Substitutions in a minibinder against an MpsC family protein

Target sequence: MAWSPAPRTVARHAPPGLGCERCRVGARTRSGAKEIANGIAQIYKDSYGRGPEAIRVYNVRQDAVLCVLEGTHSAAERTQVEMGEARRVRETRVFVQTGRRASSCDVVAAATNRSVRGYVAGHDPVQDISTEFFLLDPDPAERS

Starting binder sequence: MSSSEKYNKYSKKNLEEMKKFYKRLIKFFEEQMIKEKGKVRGEQAKKLAEERREALKEVEKALQ

This is the structural model for those sequences.
Amino acid sequence: MAWSPAPRTVARHAPPGLGCERCRVGARTRSGAKEIANGIAQIYKDSYGRGPEAIRVYNVRQDAVLCVLEGTHSAAERTQVEMGEARRVRETRVFVQTGRRASSCDVVAAATNRSVRGYVAGHDPVQDISTEFFLLDPDPAERS
Amino acid sequence: MSSSEKYNKYSKKNLEEMKKFYKRLIKFFEEQMIKEKGKVRGEQAKKLAEERREALKEVEKALQ
């Protein structure tokens, strides 16, 4: 296995002011993105028997977290979509998402050390894209 | 669509996997219906379970 020399300067977490994730200083990471991605993906694996093929976590102006998950369908769900039953796939997916609200919000709250005041989820069954949106209360550390 | 004819072009292996999937969904929705009895979400689970039972019958018909 060839060792990759790629440094962790990837732009996804790179904008100035993101904080000290690379320093491991123990501060609440502004994104908590890895912890959120792992936790949300695990909730999907627990709920559907498999996790997404990809998950991306975005911080939205310090006020919110958006997760975008792709490749979540089982073979049976893809067959349902091909047979014109995308509506049933969406309804099932959204029902499960809302039933996992507490667990999903706990993942985000733990990773950000902030309370979640709003949760919105959705699913596009044609493209197999899920969203998990978390609106946050103000950061308590920033008020002090 | 509700017609079982749309399932006839799929392999028996794929249809058996769909059958197992619908059975898991029905069990899940029935559990949610009980857990949330008397709540809006419980009524949603009931409706979703009924719709999946109908879909399961179509898959089973295609497997005959």

The target was a Na-translocating system protein of the MpsC family from Patulibacter sp. DM4, possibly a single domain of it. Its mostly helical site ran from Ser74 to Gly99. The 64-residue binder met target Ala76 through Glu85 with its first helix, a loop and the start of its second helix, while its second and third helices surrounded target Thr92 and Phe95. All structures and binding effects described here were computed, not measured.

In trial 1, binder methionine 18 to tryptophan, tyrosine 22 to arginine, alanine 45 to serine and alanine 55 to aspartate were together predicted to impair binding greatly. Trp18 added contact with target Met83, and Asp55 formed a salt bridge with target Arg88. However, Arg22 lost the tyrosine's hydrogen bonds to target Gln80 and Glu85, and the binder shifted, drawing its Phe28 and Gln32 off target Phe95.

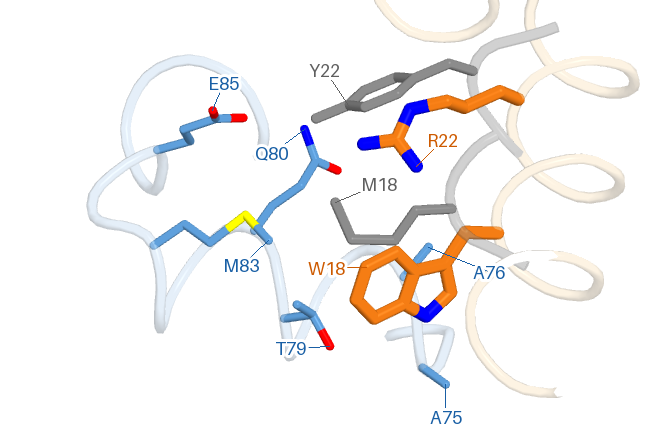
Binder methionine 18 to tryptophan and tyrosine 22 to arginine near target Ala76, Gln80, Met83 and Glu85, with old side chains gray, new ones orange and target residues blue. Only one of the repeated predictions is pictured each time, with dashes for its possible hydrogen bonds; the discussion ignores those that don't recur across predictions.

Trial 2 changed binder arginine 41 to serine, and the predicted effect was negative. From the third helix, the arginine had lain against target Phe95 and hydrogen-bonded to its backbone. Serine, probably too short for either role, only grazed that residue, and the binder moved.

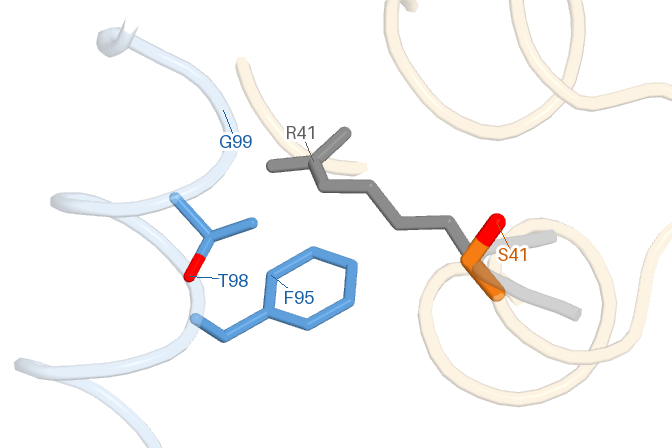
Binder arginine 41 to serine, with target Phe95, Thr98 and Gly99.

Binder alanine 45 to serine, alone in trial 3, was predicted to impair binding. The alanine had rested against target Phe95, whereas serine made little contact. A small nonpolar group seemed to suit the ring better than a hydroxyl.

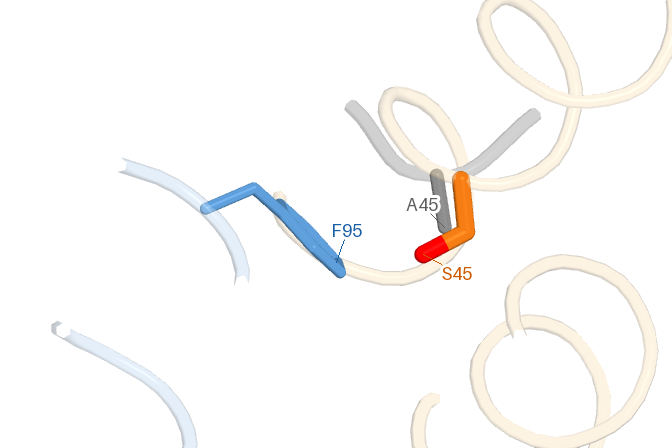
Binder alanine 45 to serine beside target Phe95.

Trial 4 combined binder tyrosine 7 to valine, lysine 9 to tyrosine, phenylalanine 29 to glutamine and glutamine 32 to glutamate, with a strongly negative predicted effect. The binder could not be placed reliably, leaving the new contacts unknown. Its Tyr7 had engaged target Met83 and Glu85, and its Phe29 and Gln32 had met target Phe95, so both ends of the site may have suffered.

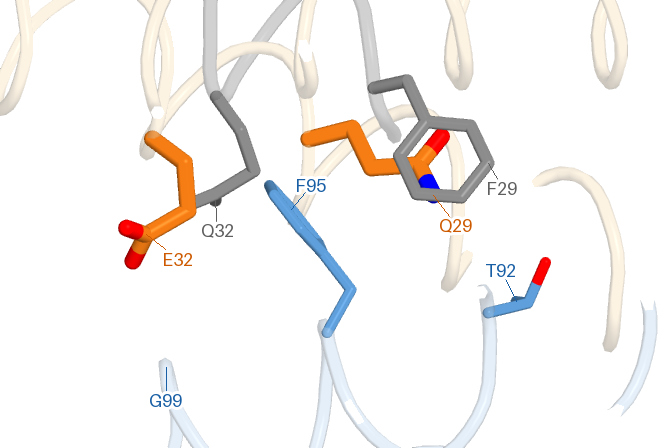
Binder phenylalanine 29 to glutamine and glutamine 32 to glutamate, with target Thr92, Phe95 and Gly99.

For binder alanine 45 to proline, in trial 5, the predicted effect was strongly negative. Proline still touched target Phe95, but the binding position changed. Lacking a backbone amide hydrogen, it may have distorted the third helix.

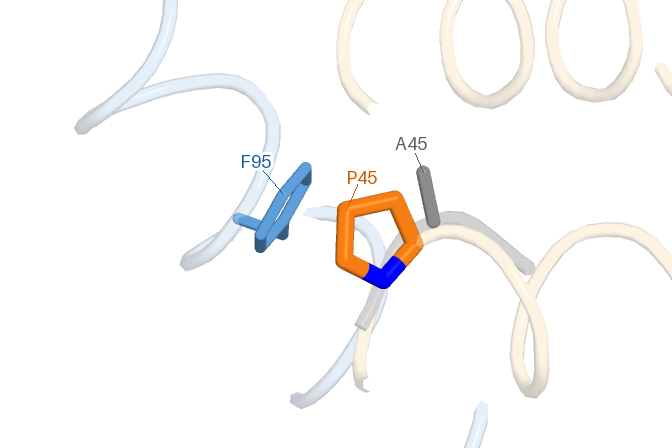
Binder alanine 45 to proline beside target Phe95.

Trial 6, binder phenylalanine 28 to tyrosine, was predicted to improve binding. Both rings lay against target Phe95 and Val96 from the second helix, so the contacts did not explain the gain. Tyr28 was carried into the best design so far.

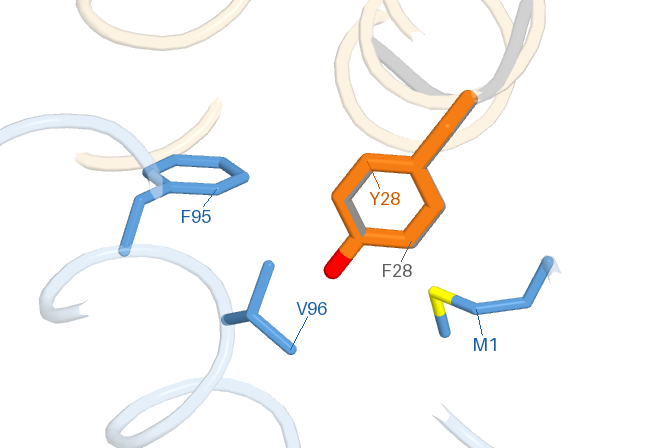
Binder phenylalanine 28 to tyrosine, with target Phe95 and Val96.

Trial 7 made binder arginine 24 to tryptophan, glutamine 32 to phenylalanine, alanine 45 to methionine and arginine 52 to asparagine. The set was predicted to impair binding severely. Trp24 met target Ser47 and Tyr48 instead of Trp3, and Asn52 hydrogen-bonded to target Arg88 and Thr92 without the former like-charge pairing. Phe32 and Met45 both touched target Phe95, but their bulk may have crowded it, as binder Gln44 lost its contact there. No single substitution could be blamed.

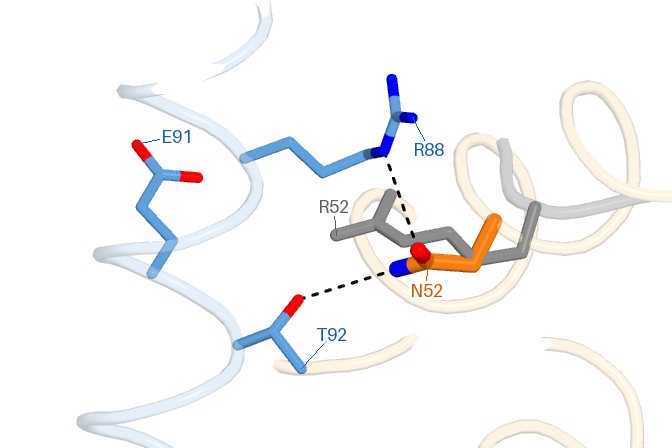
Binder arginine 52 to asparagine, with target Arg88, Glu91 and Thr92.

In trial 8, binder asparagine 14 to arginine had a positive predicted effect. The asparagine, early in the second helix, had no consistent partner. Arginine lay against target Thr79, hydrogen-bonded to it and formed a salt bridge with target Glu82, suggesting that length and positive charge both helped. Arg14 joined the best design so far.

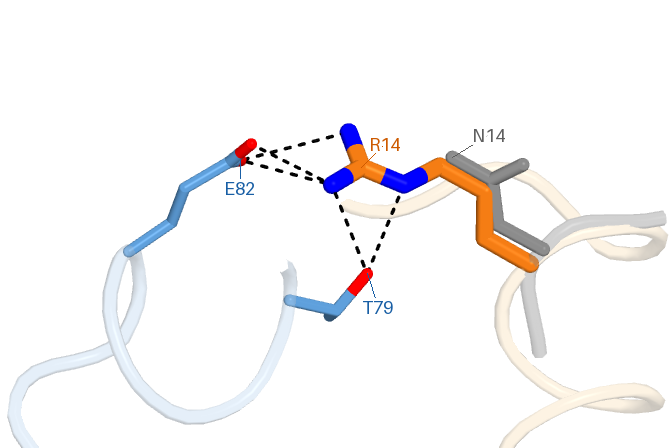
Binder asparagine 14 to arginine, with target Thr79 and Glu82.

Binder tyrosine 10 to phenylalanine, in trial 9, left predicted binding essentially unchanged. This loop residue stayed against target Thr79 and Met83 and added contact with Glu82. The hydroxyl therefore seemed dispensable, though Tyr10 was retained.

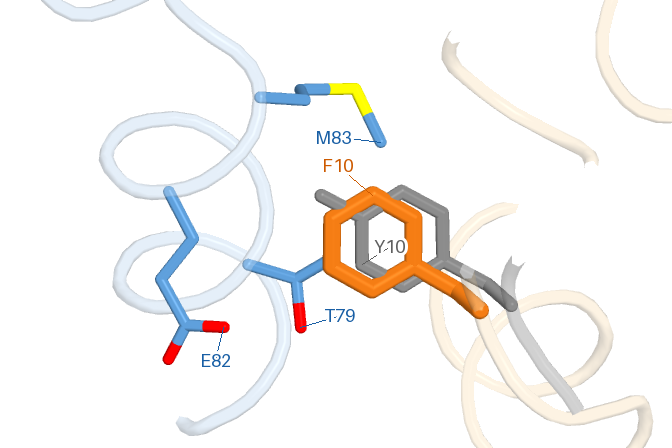
Binder tyrosine 10 to phenylalanine, with target Thr79, Glu82 and Met83.

The predicted effect of trial 10, binder phenylalanine 21 to histidine, was neutral. Histidine preserved contact with target Ala76 and Glu77 and added a hydrogen bond to Gln80, which may only have offset the cost of burying a more polar ring. Phe21 stayed.

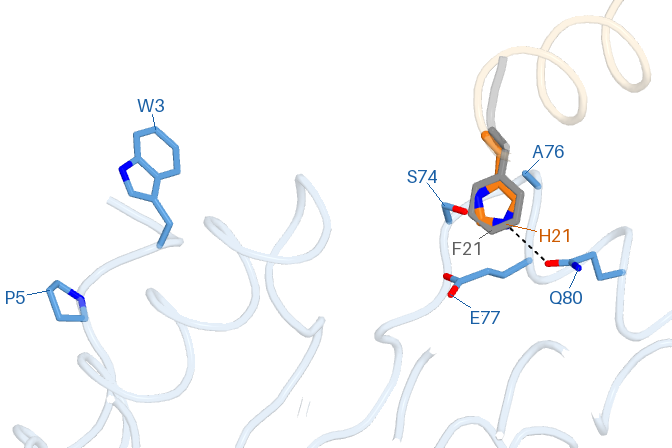
Binder phenylalanine 21 to histidine, with target Ala76, Glu77 and Gln80.

Trial 11 changed binder arginine 14 to tyrosine and was predicted to impair binding greatly. The bonds to target Thr79 and Glu82 vanished, and tyrosine found no stable replacement. Binder Tyr10 and Leu25 also lost contact with target Thr79 and Thr92, respectively, suggesting wider loosening.

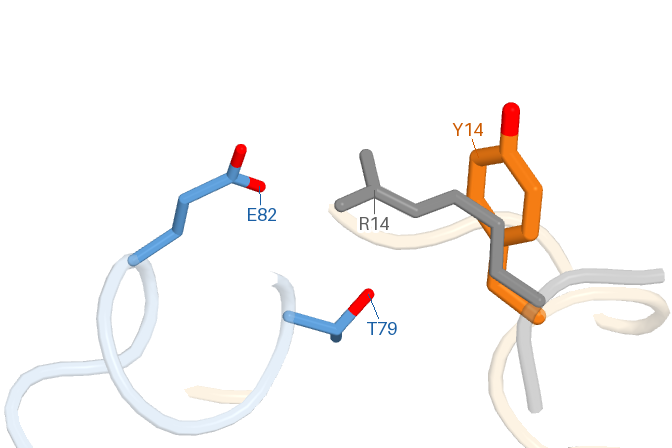
Binder arginine 14 to tyrosine, with target Thr79 and Glu82.

In trial 12, binder tyrosine 7 to phenylalanine, phenylalanine 29 to glutamine, arginine 41 to glutamine and leucine 48 to histidine had a strongly negative predicted effect. No dependable binding arrangement emerged. The original residues at 29, 41 and 48 had all touched target Phe95, so replacing them together plausibly dismantled its enclosure.

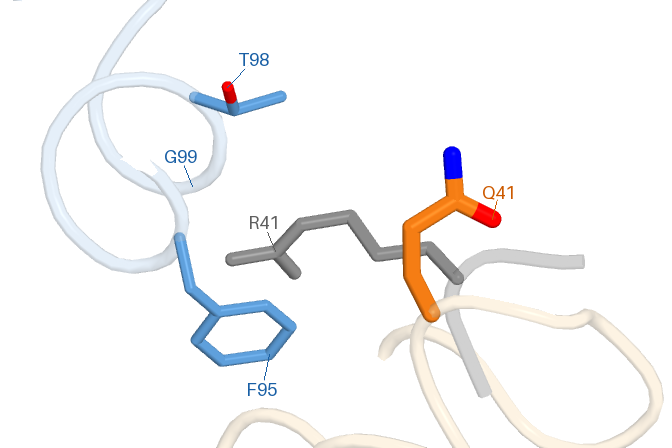
Binder arginine 41 to glutamine, with target Phe95, Thr98 and Gly99.

Trial 13 brought together binder lysine 6 to histidine, tyrosine 7 to methionine, glutamine 32 to phenylalanine and leucine 48 to glycine. Binding was predicted to be severely impaired. His6 touched target Met83 but lacked the lysine's salt bridge to Glu85, and Met7 lost the tyrosine's contact with Met83. Phe32 remained on target Phe95, while Gly48 no longer reached it. The binder shifted, possibly because both ends had lost support.

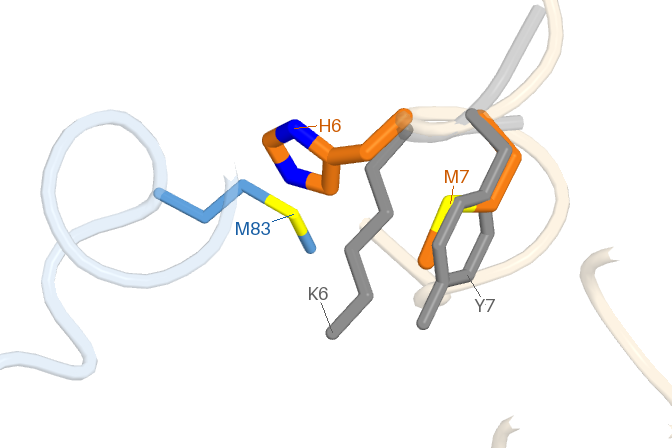
Binder lysine 6 to histidine and tyrosine 7 to methionine near target Met83, with the old binder superimposed on the new pose.

With binder arginine 14 to glutamate in trial 14, the predicted effect was negative. Glutamate gave up the bonds to target Thr79 and Glu82 and made no lasting contact. Repulsion from Glu82 was plausible, but uncharged tyrosine had fared worse, so losing arginine's interactions was the likelier shared cause.

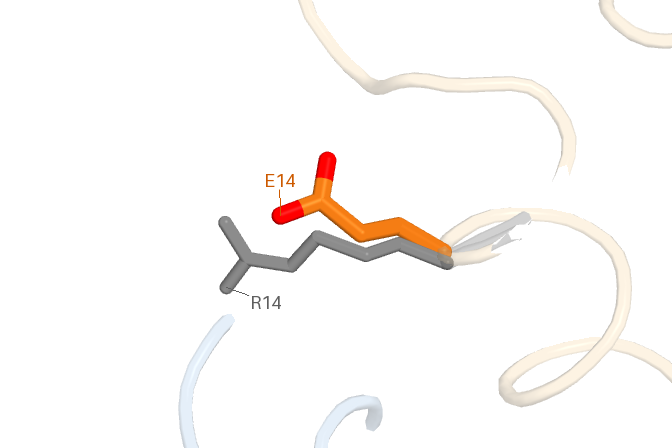
Binder arginine 14 to glutamate, with the old binder superimposed on the new pose and no target residue near enough to draw.

Trial 15 combined binder tyrosine 7 to phenylalanine, glutamate 17 to glutamine, phenylalanine 29 to glycine and alanine 45 to methionine, and was predicted to impair binding greatly. The complex again could not be modelled with confidence. Glycine removed the ring that had covered target Thr92 and Phe95 and may have destabilized the second helix. Every trial replacing binder Phe29 had ended this way, although each also altered Tyr7 and other residues.

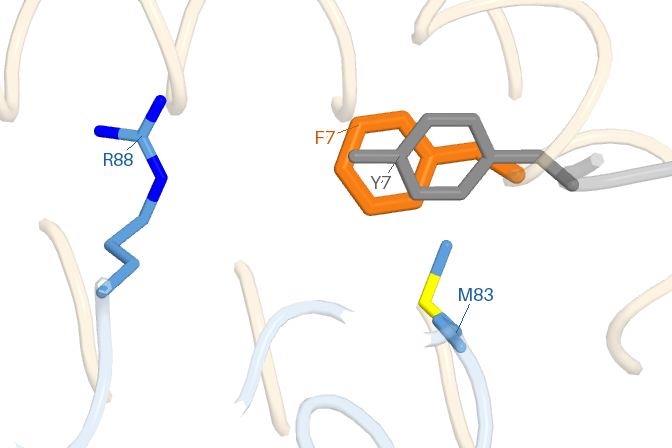
Binder tyrosine 7 to phenylalanine, with target Met83 and Arg88.

Binder leucine 48 to isoleucine, in trial 16, made no appreciable difference to predicted binding. The side chain exchanged target Phe95 for Glu91, and binder Arg52 lost its hold on target Arg88. The contacts did not show why this was tolerated, and Leu48 stayed.

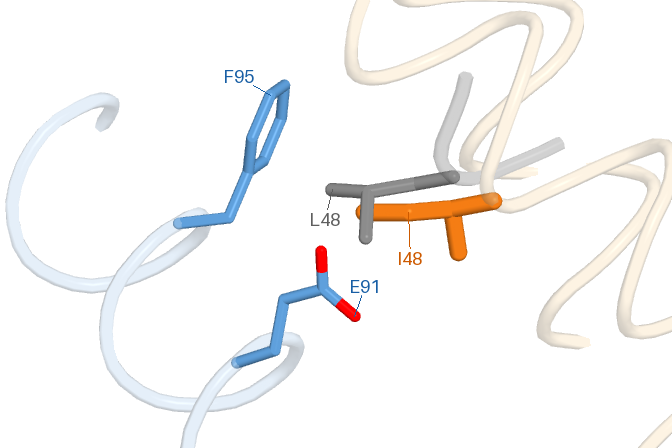
Binder leucine 48 to isoleucine, with target Glu91 and Phe95.

In trial 17, binder methionine 18 to leucine, leucine 25 to asparagine, leucine 48 to phenylalanine and glutamate 51 to alanine were predicted to improve binding. Leu18 kept target Gln80 and traded Ala76 and Thr79 for Met83, while Asn25 gave up most of the leucine's contact with target Trp3 and Thr92. Phe48 spanned target Glu91 and Phe95, and Ala51 removed a negative charge near Glu91. Broader packing and reduced repulsion may have helped, but no substitution was isolated. All were carried forward.

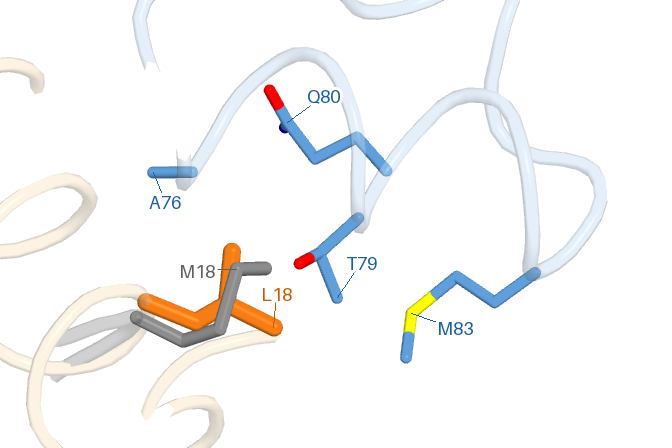
Binder methionine 18 to leucine, with target Ala76, Thr79, Gln80 and Met83.

This was the best design overall, with a confidently modelled interface and predicted binding far better than the start. It carried Arg14, Leu18, Asn25, Tyr28, Phe48 and Ala51.

Final binder sequence: MSSSEKYNKYSKKRLEELKKFYKRNIKYFEEQMIKEKGKVRGEQAKKFAEARREALKEVEKALQ

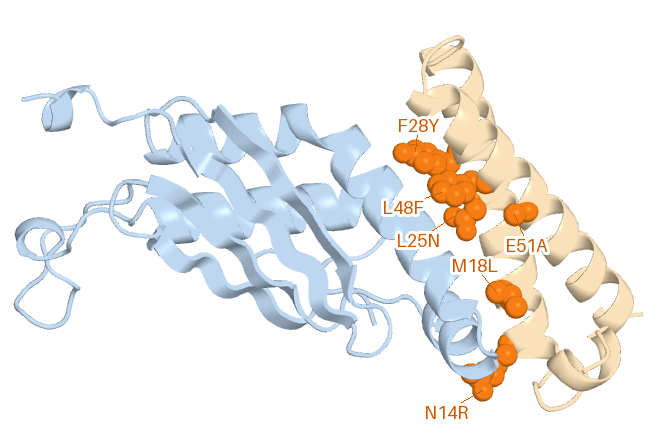
The final complex, with the target pale blue, the binder pale orange and side chains differing from the start as orange spheres.

The predictions favored enclosing target Phe95 with binder Tyr28, Phe29, Gln32 and Phe48, a small nonpolar alanine at 45, and an arginine at 41 long enough to reach the target backbone. At the other end, they favored binder Arg14 for target Thr79 and Glu82. The best design also held target Glu85 with Lys6, Met83 with Tyr7, Tyr10 and Leu18, and Gln80 with Phe21 and Tyr22, while binder Arg52 bonded to target Arg88, Glu91 and Thr92. Binder positions 10 and 21 each tolerated another aromatic ring.

The predictions argued against serine at binder position 41, serine or proline at 45, and tyrosine or glutamate at 14. On evidence from combined substitutions only, they also discouraged replacing binder Tyr7, Tyr22 or Phe29, adding bulk at 32 and 45, and leaving an acidic residue at 51 beside target Glu91.